A glutamate near the start of a helix, its charge available to an approaching binder, marks this site on the tail assembly chaperone from Aurunvirus. The binder is an antibody Fv. Every structure and outcome below is a model's prediction, and none has been checked in the laboratory.

Target: MATSKMTRSSVEETAAAEVNNGFDFGEPEVVPVEIATGKFLYLKEPCADDLMAIAAINDDQKLTEIEATLQTICILHSPEVGGKKLSMRDAKRLTARHLKKIGEAMSVLLGSDE

Starting design: VH: QVQLQQSGPELVKPGASVKISCKASGYTHLFFKTSWVKQRPGEGPEWIGRILQLNDSTSSTGKFKDKATLTADKSSNTAYIHLSSLTSEDSAVYFCARKFIFMPTEYWGQGTTLTVSS VL: DIQMTQSPASLSASVGEAVTITCRLSENFGDQLAWYQQKQGKSPQLLVYRASFLAEGVPSRFSGSGSGTQFSLKINSLQPEDFGTYYCQHYNVNYATFGGGTKLEIK

Folding the sequences together gives this model.
Amino acid sequence: MATSKMTRSSVEETAAAEVNNGFDFGEPEVVPVEIATGKFLYLKEPCADDLMAIAAINDDQKLTEIEATLQTICILHSPEVGGKKLSMRDAKRLTARHLKKIGEAMSVLLGSDE
Amino acid sequence: QVQLQQSGPELVKPGASVKISCKASGYTHLFFKTSWVKQRPGEGPEWIGRILQLNDSTSSTGKFKDKATLTADKSSNTAYIHLSSLTSEDSAVYFCARKFIFMPTEYWGQGTTLTVSS
Amino acid sequence: DIQMTQSPASLSASVGEAVTITCRLSENFGDQLAWYQQKQGKSPQLLVYRASFLAEGVPSRFSGSGSGTQFSLKINSLQPEDFGTYYCQHYNVNYATFGGGTKLEIK
Repeated sequence: MATSKMTRSSVEETAAAEVNNGFDFGEPEVVPVEIATGKFLYLKEPCADDLMAIAAINDDQKLTEIEATLQTICILHSPEVGGKKLSMRDAKRLTARHLKKIGEAMSVLLGSDE
Repeated sequence: QVQLQQSGPELVKPGASVKISCKASGYTHLFFKTSWVKQRPGEGPEWIGRILQLNDSTSSTGKFKDKATLTADKSSNTAYIHLSSLTSEDSAVYFCARKFIFMPTEYWGQGTTLTVSS
Repeated sequence: DIQMTQSPASLSASVGEAVTITCRLSENFGDQLAWYQQKQGKSPQLLVYRASFLAEGVPSRFSGSGSGTQFSLKINSLQPEDFGTYYCQHYNVNYATFGGGTKLEIK
């Protein structure tokens, strides 16, 4: 099943980009994950900084595997406009069923070759 | 739906080196780890090490740090274990396993028999 | 180095019986313990992760329990396909160690 991808842009983000005078690579791809009926989490295409952070998390022997997984999900979470960024405290409330759905969506989003 | 195919059996002389491959079919992504396991006849499995596909970072037990080198080739979706300075103690079946870091599901290769014989 | 003691080393049981296998760790690693089944000539297969969660496709007659230093795998109402060798494994994000195993044979 093809995952619907959407690019988010906001007036506030456009204004911030103009102030920074930086390169504009466009918005990252975003994948919706339906974790329960009518309830969605949105996950973003990782940028290079995200990939470096994810690598460090998944190489940190002080973390349990589930802690590393939850921290990775928090990095990839893309909140809706006006919404809240997923924290570790909130991520710890995800069930195994939620994590399975998130993992399946991540396989689709991140399954392309480099 | 990931399937792992390992390279065929090896018969080698002491002192030689060998490279065993583990090719995954299905889609690829950066968030797999590949682990390697040694199992001598009549013994339990012995974990050797793993490679994180994202950055090629490896971790292995001290016993294997000078014996085994783990690498991966993203373009062929293949992980490798290179075993050096072989002795009869290295004769074993070697398994690879892959795990998506977000999920508990594991995929196992069929095993590769290594025989080190004079 | 963590030490793992798996018991019993071997066990004979009949189809329909229940069995319990235990794994003791020298240190407390929370719930980061898995159980594997291995048939002769085959690769190990994951049954349980995080002490008590069943891997996909594993029948509900399998259950894991425990935390810290002592863990158990219980198999209710043994089936012919359940005979083989069982291993516990402790793990973290970049390291794992297998226990010594329990051979489960048909009586």

Numbering runs sequentially along each chain, without an antibody numbering scheme. Binder residues carry VH or VL; unlabelled residues, such as that glutamate, E65, are the target's. Each design is made from, and compared with, the working design, the best one up to that point.

## Design 1

Q: VH F102, in CDR-H3, rests against T69, T72 and M106, while VL V93, in CDR-L3, meets N58, D60 and E65. What does VH F102T + VL V93Y do?

A: Predicted binding is much weaker, and the model cannot place the antibody reliably. Lost nonpolar surface at VH 102 or crowding at VL 93 could be responsible. Both changes are dropped.

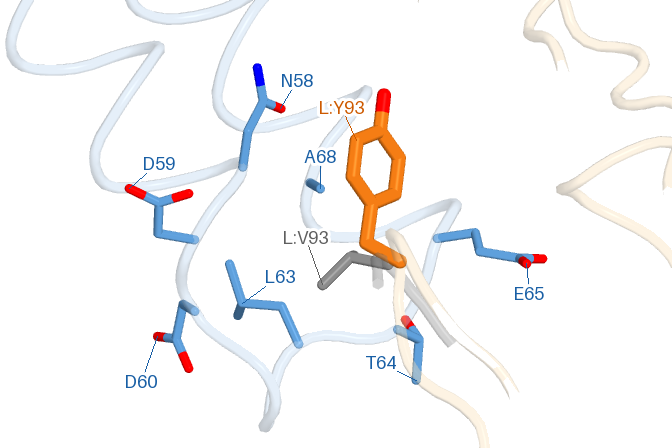
VL V93Y near N58, D60 and E65, with the old side chain gray, the new one orange and target residues blue. Dashes in these pictures mark polar contacts in a single prediction; the discussion ignores those that don't recur across predictions.

## Design 2

Q: How does VH F102N alone fare, replacing the ring that lies against T69, T72 and M106?

A: It is inferior by the score and is discarded. Asparagine reaches only M106, and nearby VH F100 loses G103. A small polar amide probably covers this patch of methionine and threonines poorly.

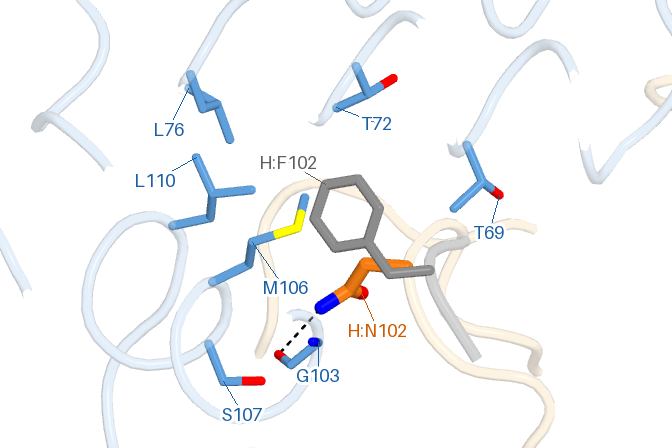
VH F102N with T69, T72 and M106.

## Design 3

Q: VH L52, in CDR-H2, leans on N58. What follows from VH L52S?

A: The predicted effect is strongly negative, with no dependable bound arrangement, so leucine stays. Although N58 is polar, its neighbor seems to need bulk, which serine lacks.

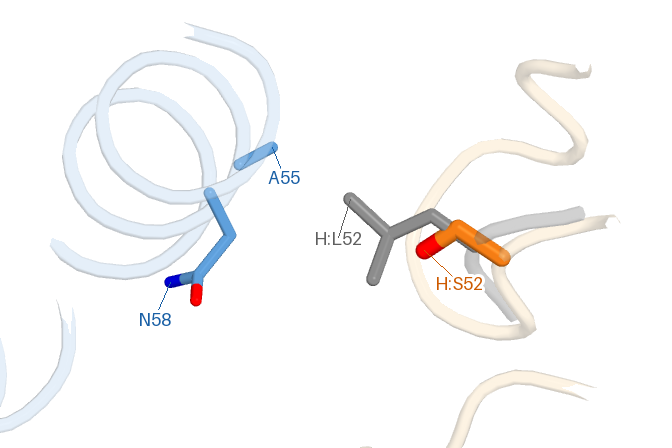
VH L52S beside A55 and N58.

## Design 4

Q: VH T28, in CDR-H1, only grazes G111 and S112. What is the effect of VH T28Q?

A: Predicted binding is essentially unchanged, and the change is not kept. Glutamine's backbone forms a hydrogen bond with that of S112, but such a bond needs no particular side chain. Elsewhere, VH Y27 loses S107 and VH F102 loses T69.

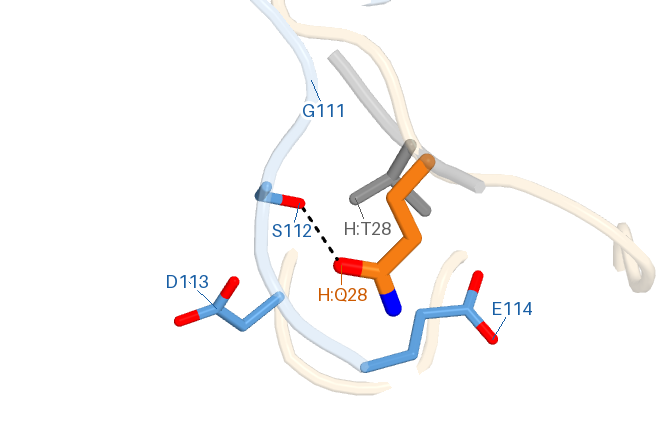
VH T28Q next to G111, S112 and D113.

## Design 5

Q: VH F31, in CDR-H1, covers the nonpolar cluster of L51, I54 and L110. How does VH F31L compare?

A: The two are about level by the score, so phenylalanine remains. Leucine retains only L110, while VL N94 gains a hydrogen bond to D59. A smaller hydrophobic side chain may suffice here, or shifts elsewhere may compensate.

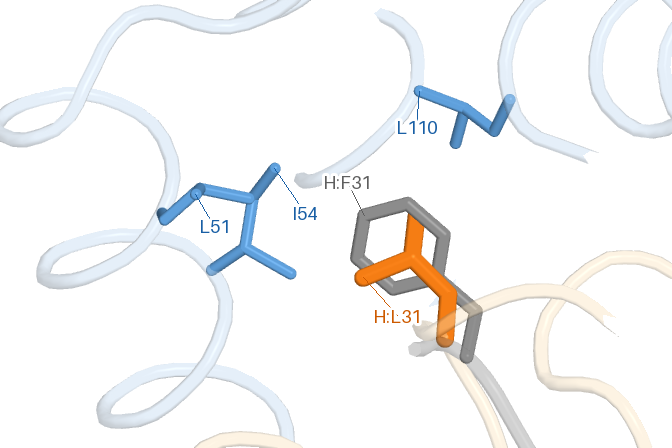
VH F31L facing L51, I54 and L110.

## Design 6

Q: VH I101, in CDR-H3, touches N58 and hydrogen bonds to T69 through its backbone. What happens with VH I101V?

A: Predicted binding is greatly reduced, and no trustworthy complex emerges. Isoleucine is retained. Valine is just one carbon smaller, so the fit may be very exact, though the contacts do not explain so large a drop.

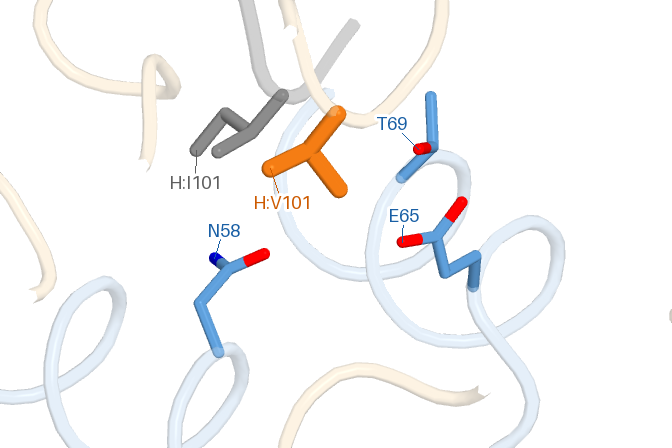
VH I101V overlaid on the earlier pose, with N58, E65 and T69.

## Design 7

Q: VH M103, also in CDR-H3, lies against G103 of the target. What does VH M103L bring?

A: Predicted binding is stronger, and this becomes the working design. Leucine contacts K100 as well as G103, and VH F102 gains I73, although VH I101 loses N58 and VL V93 loses E65. Glycine leaves the helix surface open, and a branched side chain may fill that space better than flexible methionine.

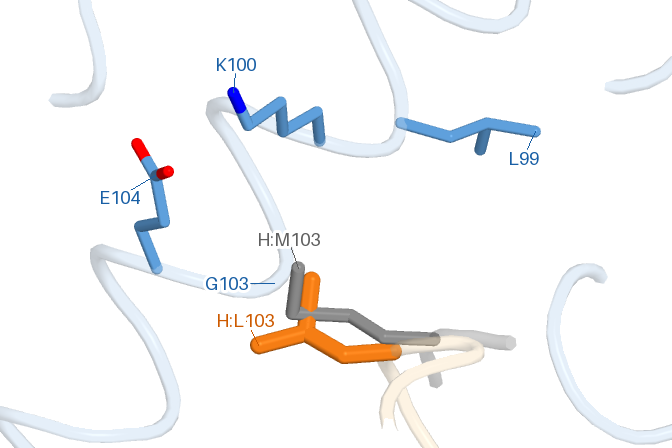
VH M103L against K100, G103 and E104.

## Design 8

Q: In the working design, VH T28 makes a backbone hydrogen bond with S112 and touches E114. What comes of VH T28E?

A: The predicted effect is negligible, and threonine stays. Glutamate merely brushes G111 and S112, without the bond. As with glutamine, the result suggests that little depends on this contact with the target's tail.

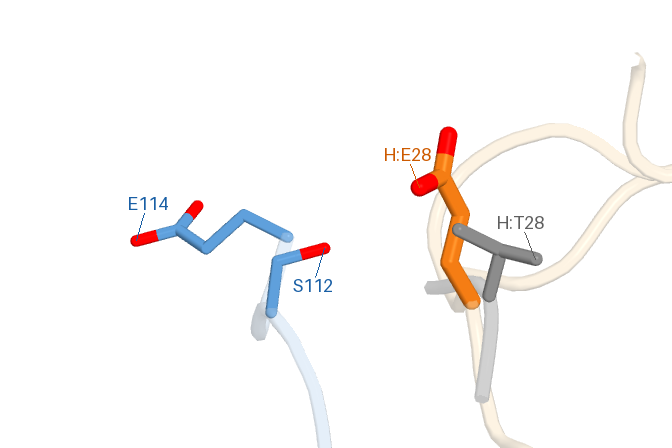
VH T28E near S112 and E114.

## Design 9

Q: VH S57, in CDR-H2, hydrogen bonds to D59, and VL R50, in CDR-L2, rests on I66. How does VH S57A + VL R50Y perform?

A: Predicted binding is reduced, so neither change is kept. Tyrosine still meets I66, but alanine has no hydroxyl to offer D59. VH I101 also loses its bond to T69. The missing hydrogen bonds are a plausible cause, but the two changes cannot be separated.

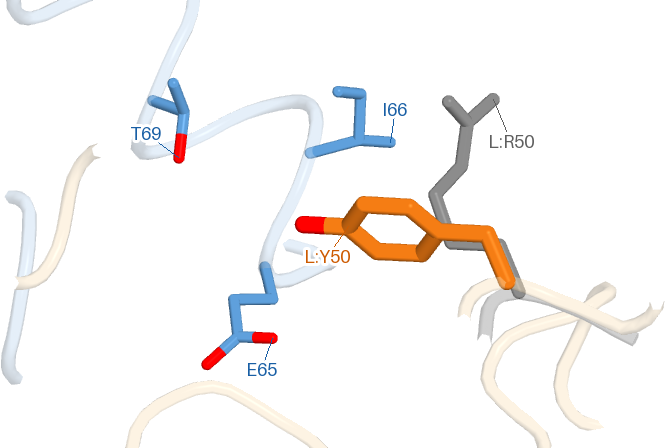
VL R50Y with E65, I66 and T69.

## Design 10

Q: VH F102 now contacts T72, I73 and M106. What is the result of VH F102L?

A: This design is superior by the score and takes over as the working design. Leucine sits against T69, T72 and M106, and VH I101 regains N58. Unlike asparagine, leucine keeps the position hydrophobic, and it may nestle between the helices more easily than a ring.

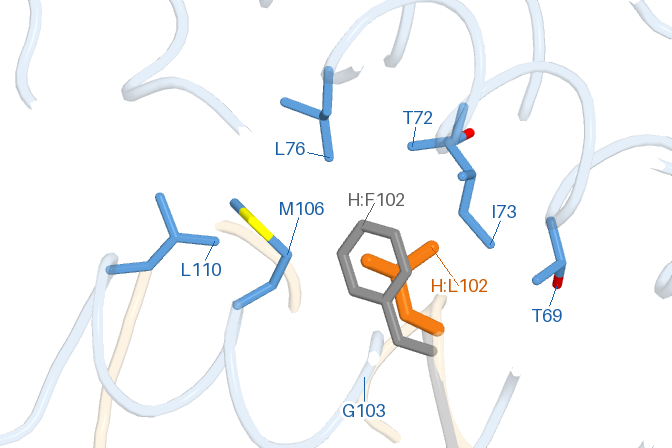
VH F102L among T69, T72, I73 and M106.

## Design 11

Q: VH L52 touches A55 and N58. VL Q32, in CDR-L1, touches T64 and hydrogen bonds to the backbone of E65. What does VH L52F + VL Q32E do?

A: Predicted binding is improved, and both changes go forward. Phenylalanine lies against N58, while glutamate contacts T64 and E65 and hydrogen bonds to the backbone of E65 and I66. VH K33 trades its salt bridge with E65 for a bond to the N58 backbone.

A carboxylate suits the free backbone NH groups at the start of a helix, and the ring preserves bulk beside N58. Either change, or both, could account for the gain.

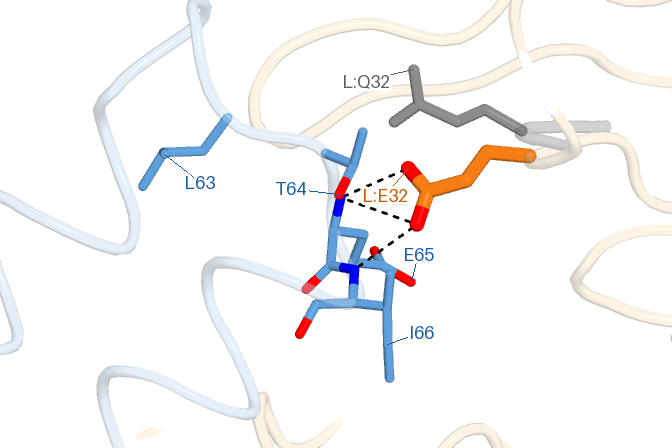
VL Q32E beside T64, E65 and I66.

## Design 12

Q: VH F52 rests on N58, and VL V93 now meets N58, D59, D60 and L63. How does VH F52S + VL V93Y turn out?

A: The predicted effect is sharply negative, and the model finds no convincing docked position. The working design stands. Serine at VH 52 was already damaging on its own, so this reveals little about tyrosine at VL 93.

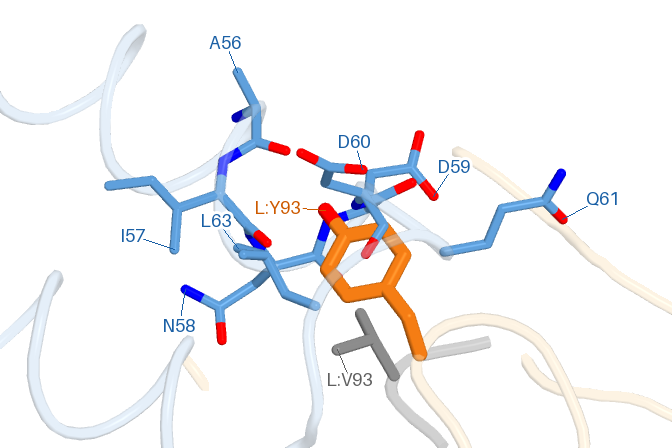
VL V93Y overlaid on the earlier pose, near N58, D59, D60 and L63.

## Design 13

Q: VL R50 contacts I66. What happens when VL R50G removes the side chain?

A: Predicted binding is about the same, and arginine is left in place. Glycine makes no consistent contact with the target, which suggests that touching I66 from here contributes little.

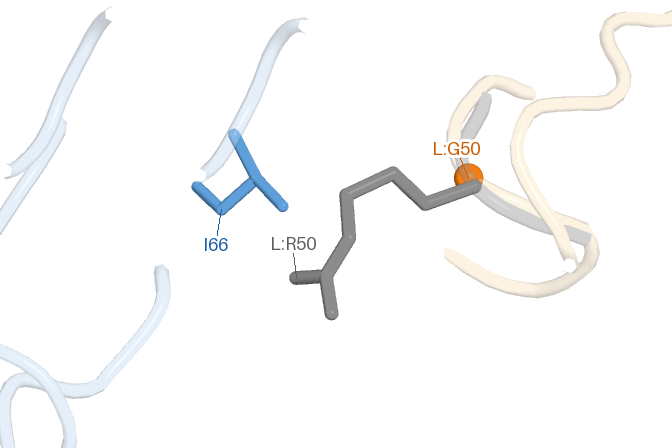
VL R50G opposite I66.

## Design 14

Q: VH I101 touches N58 and bonds to T69 through its backbone, while VH L102 meets T69, T72 and M106. What follows from VH I101H + VH L102N?

A: The pair is far inferior by the score and is rejected, with the antibody's placement left uncertain. Both changes put polar groups in place of aliphatic ones in CDR-H3. Asparagine hurt earlier, but histidine's share is unknown.

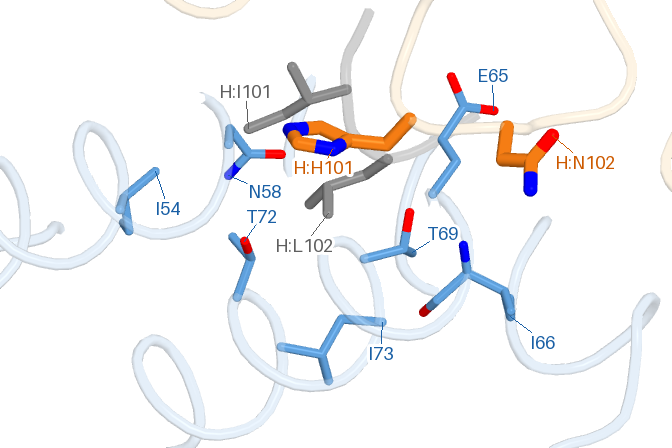
VH I101H + VH L102N overlaid on the earlier pose, with N58, T69 and T72.

## Design 15

Q: VH H29, in CDR-H1, lies against S107, L110 and G111. How does VH H29N fare?

A: The predicted effect is neutral, so histidine remains. Asparagine keeps only L110, and VH R50 gains a hydrogen bond to the N58 backbone. The lost contacts may be minor, or offset by that bond.

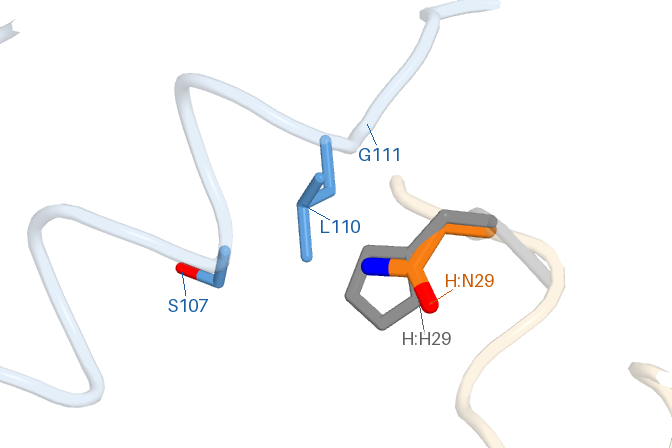
VH H29N with S107, L110 and G111.

## Design 16

Q: VH L102 contacts T69, T72 and M106, and VL V93 contacts N58, D59, D60 and L63. What is the effect of VH L102R + VL V93F?

A: Predicted binding is far weaker, no credible complex forms, and both changes are dropped. Burying a charge beside M106 is probably costly, and the ring may crowd the loop around D60, but neither is tested alone.

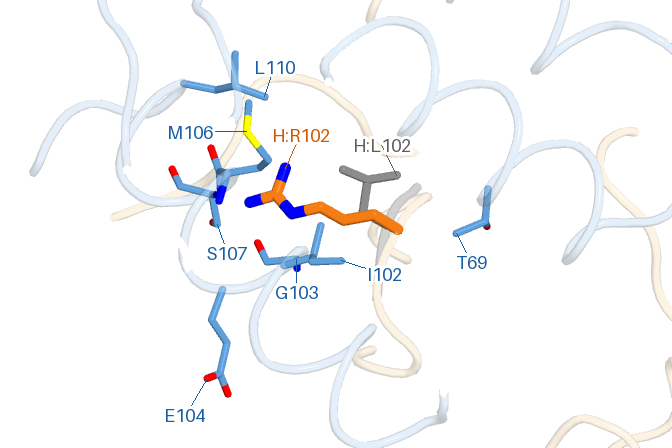
VH L102R overlaid on the earlier pose, near T69, M106 and L110.

## Design 17

Q: VH Y27, in CDR-H1, touches D113. What does VH Y27R do?

A: By the score it is on a par with the working design, which is retained. Arginine forms a salt bridge with D113 and reaches S107, V108 and G111. An ion pair with a probably exposed, mobile tail may be worth little in water.

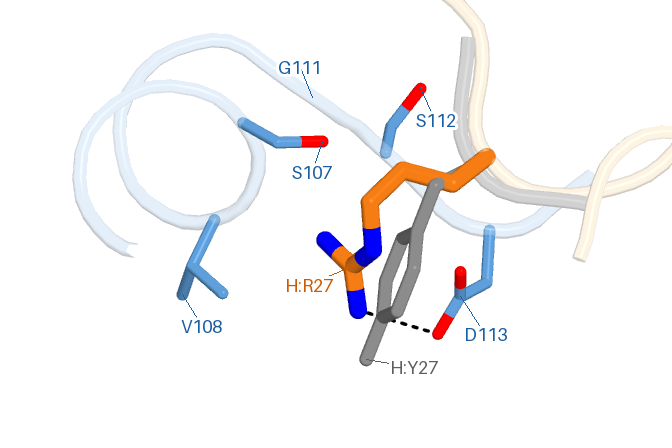
VH Y27R with S107, V108, G111 and D113.

## The final design

The best overall is design 11, which carries VH L52F + VH F102L + VH M103L + VL Q32E. Its predicted binding is much stronger than that of the starting design, and its interface is modelled with confidence.

Final design: VH: QVQLQQSGPELVKPGASVKISCKASGYTHLFFKTSWVKQRPGEGPEWIGRIFQLNDSTSSTGKFKDKATLTADKSSNTAYIHLSSLTSEDSAVYFCARKFILLPTEYWGQGTTLTVSS VL: DIQMTQSPASLSASVGEAVTITCRLSENFGDELAWYQQKQGKSPQLLVYRASFLAEGVPSRFSGSGSGTQFSLKINSLQPEDFGTYYCQHYNVNYATFGGGTKLEIK

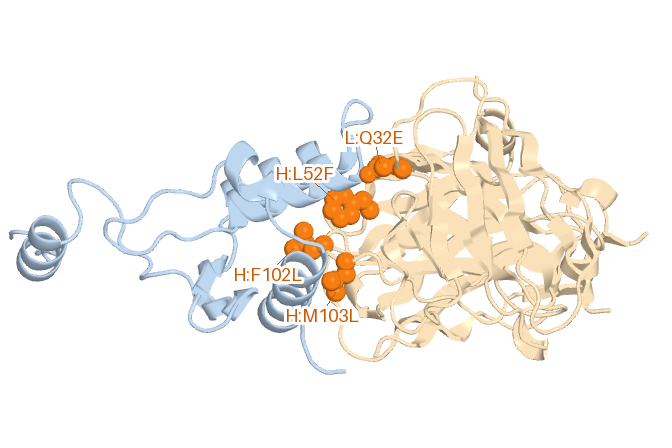
The whole final complex, with the target pale blue, the binder pale orange and side chains that differ from the start as orange spheres.

## What the target wants

The predictions favor an aliphatic CDR-H3 against the helices: isoleucine at VH 101 by N58 and T69, leucine at VH 102 against T69, T72 and M106, and leucine at VH 103 over K100 and G103. They also favor a bulky hydrophobic residue at VH 52, beside N58. Either phenylalanine or leucine serves at VH 31, by L110.

Polar partners surround this core in the final model. VH R50 and VH S57 engage D59, VH K99 pairs with E65, and VL E32 accepts hydrogen bonds from the backbone of E65 and I66, though no design isolates their contributions. VH 27, VH 28 and VH 29 tolerate the changes tried without benefit, and VL 50 can do without its side chain.

The predictions argue against shrinking VH 52 or VH 101, and against polar or charged residues at VH 102. Aromatic rings at VL 93 remain suspect, but they appear only alongside other changes that could explain the losses.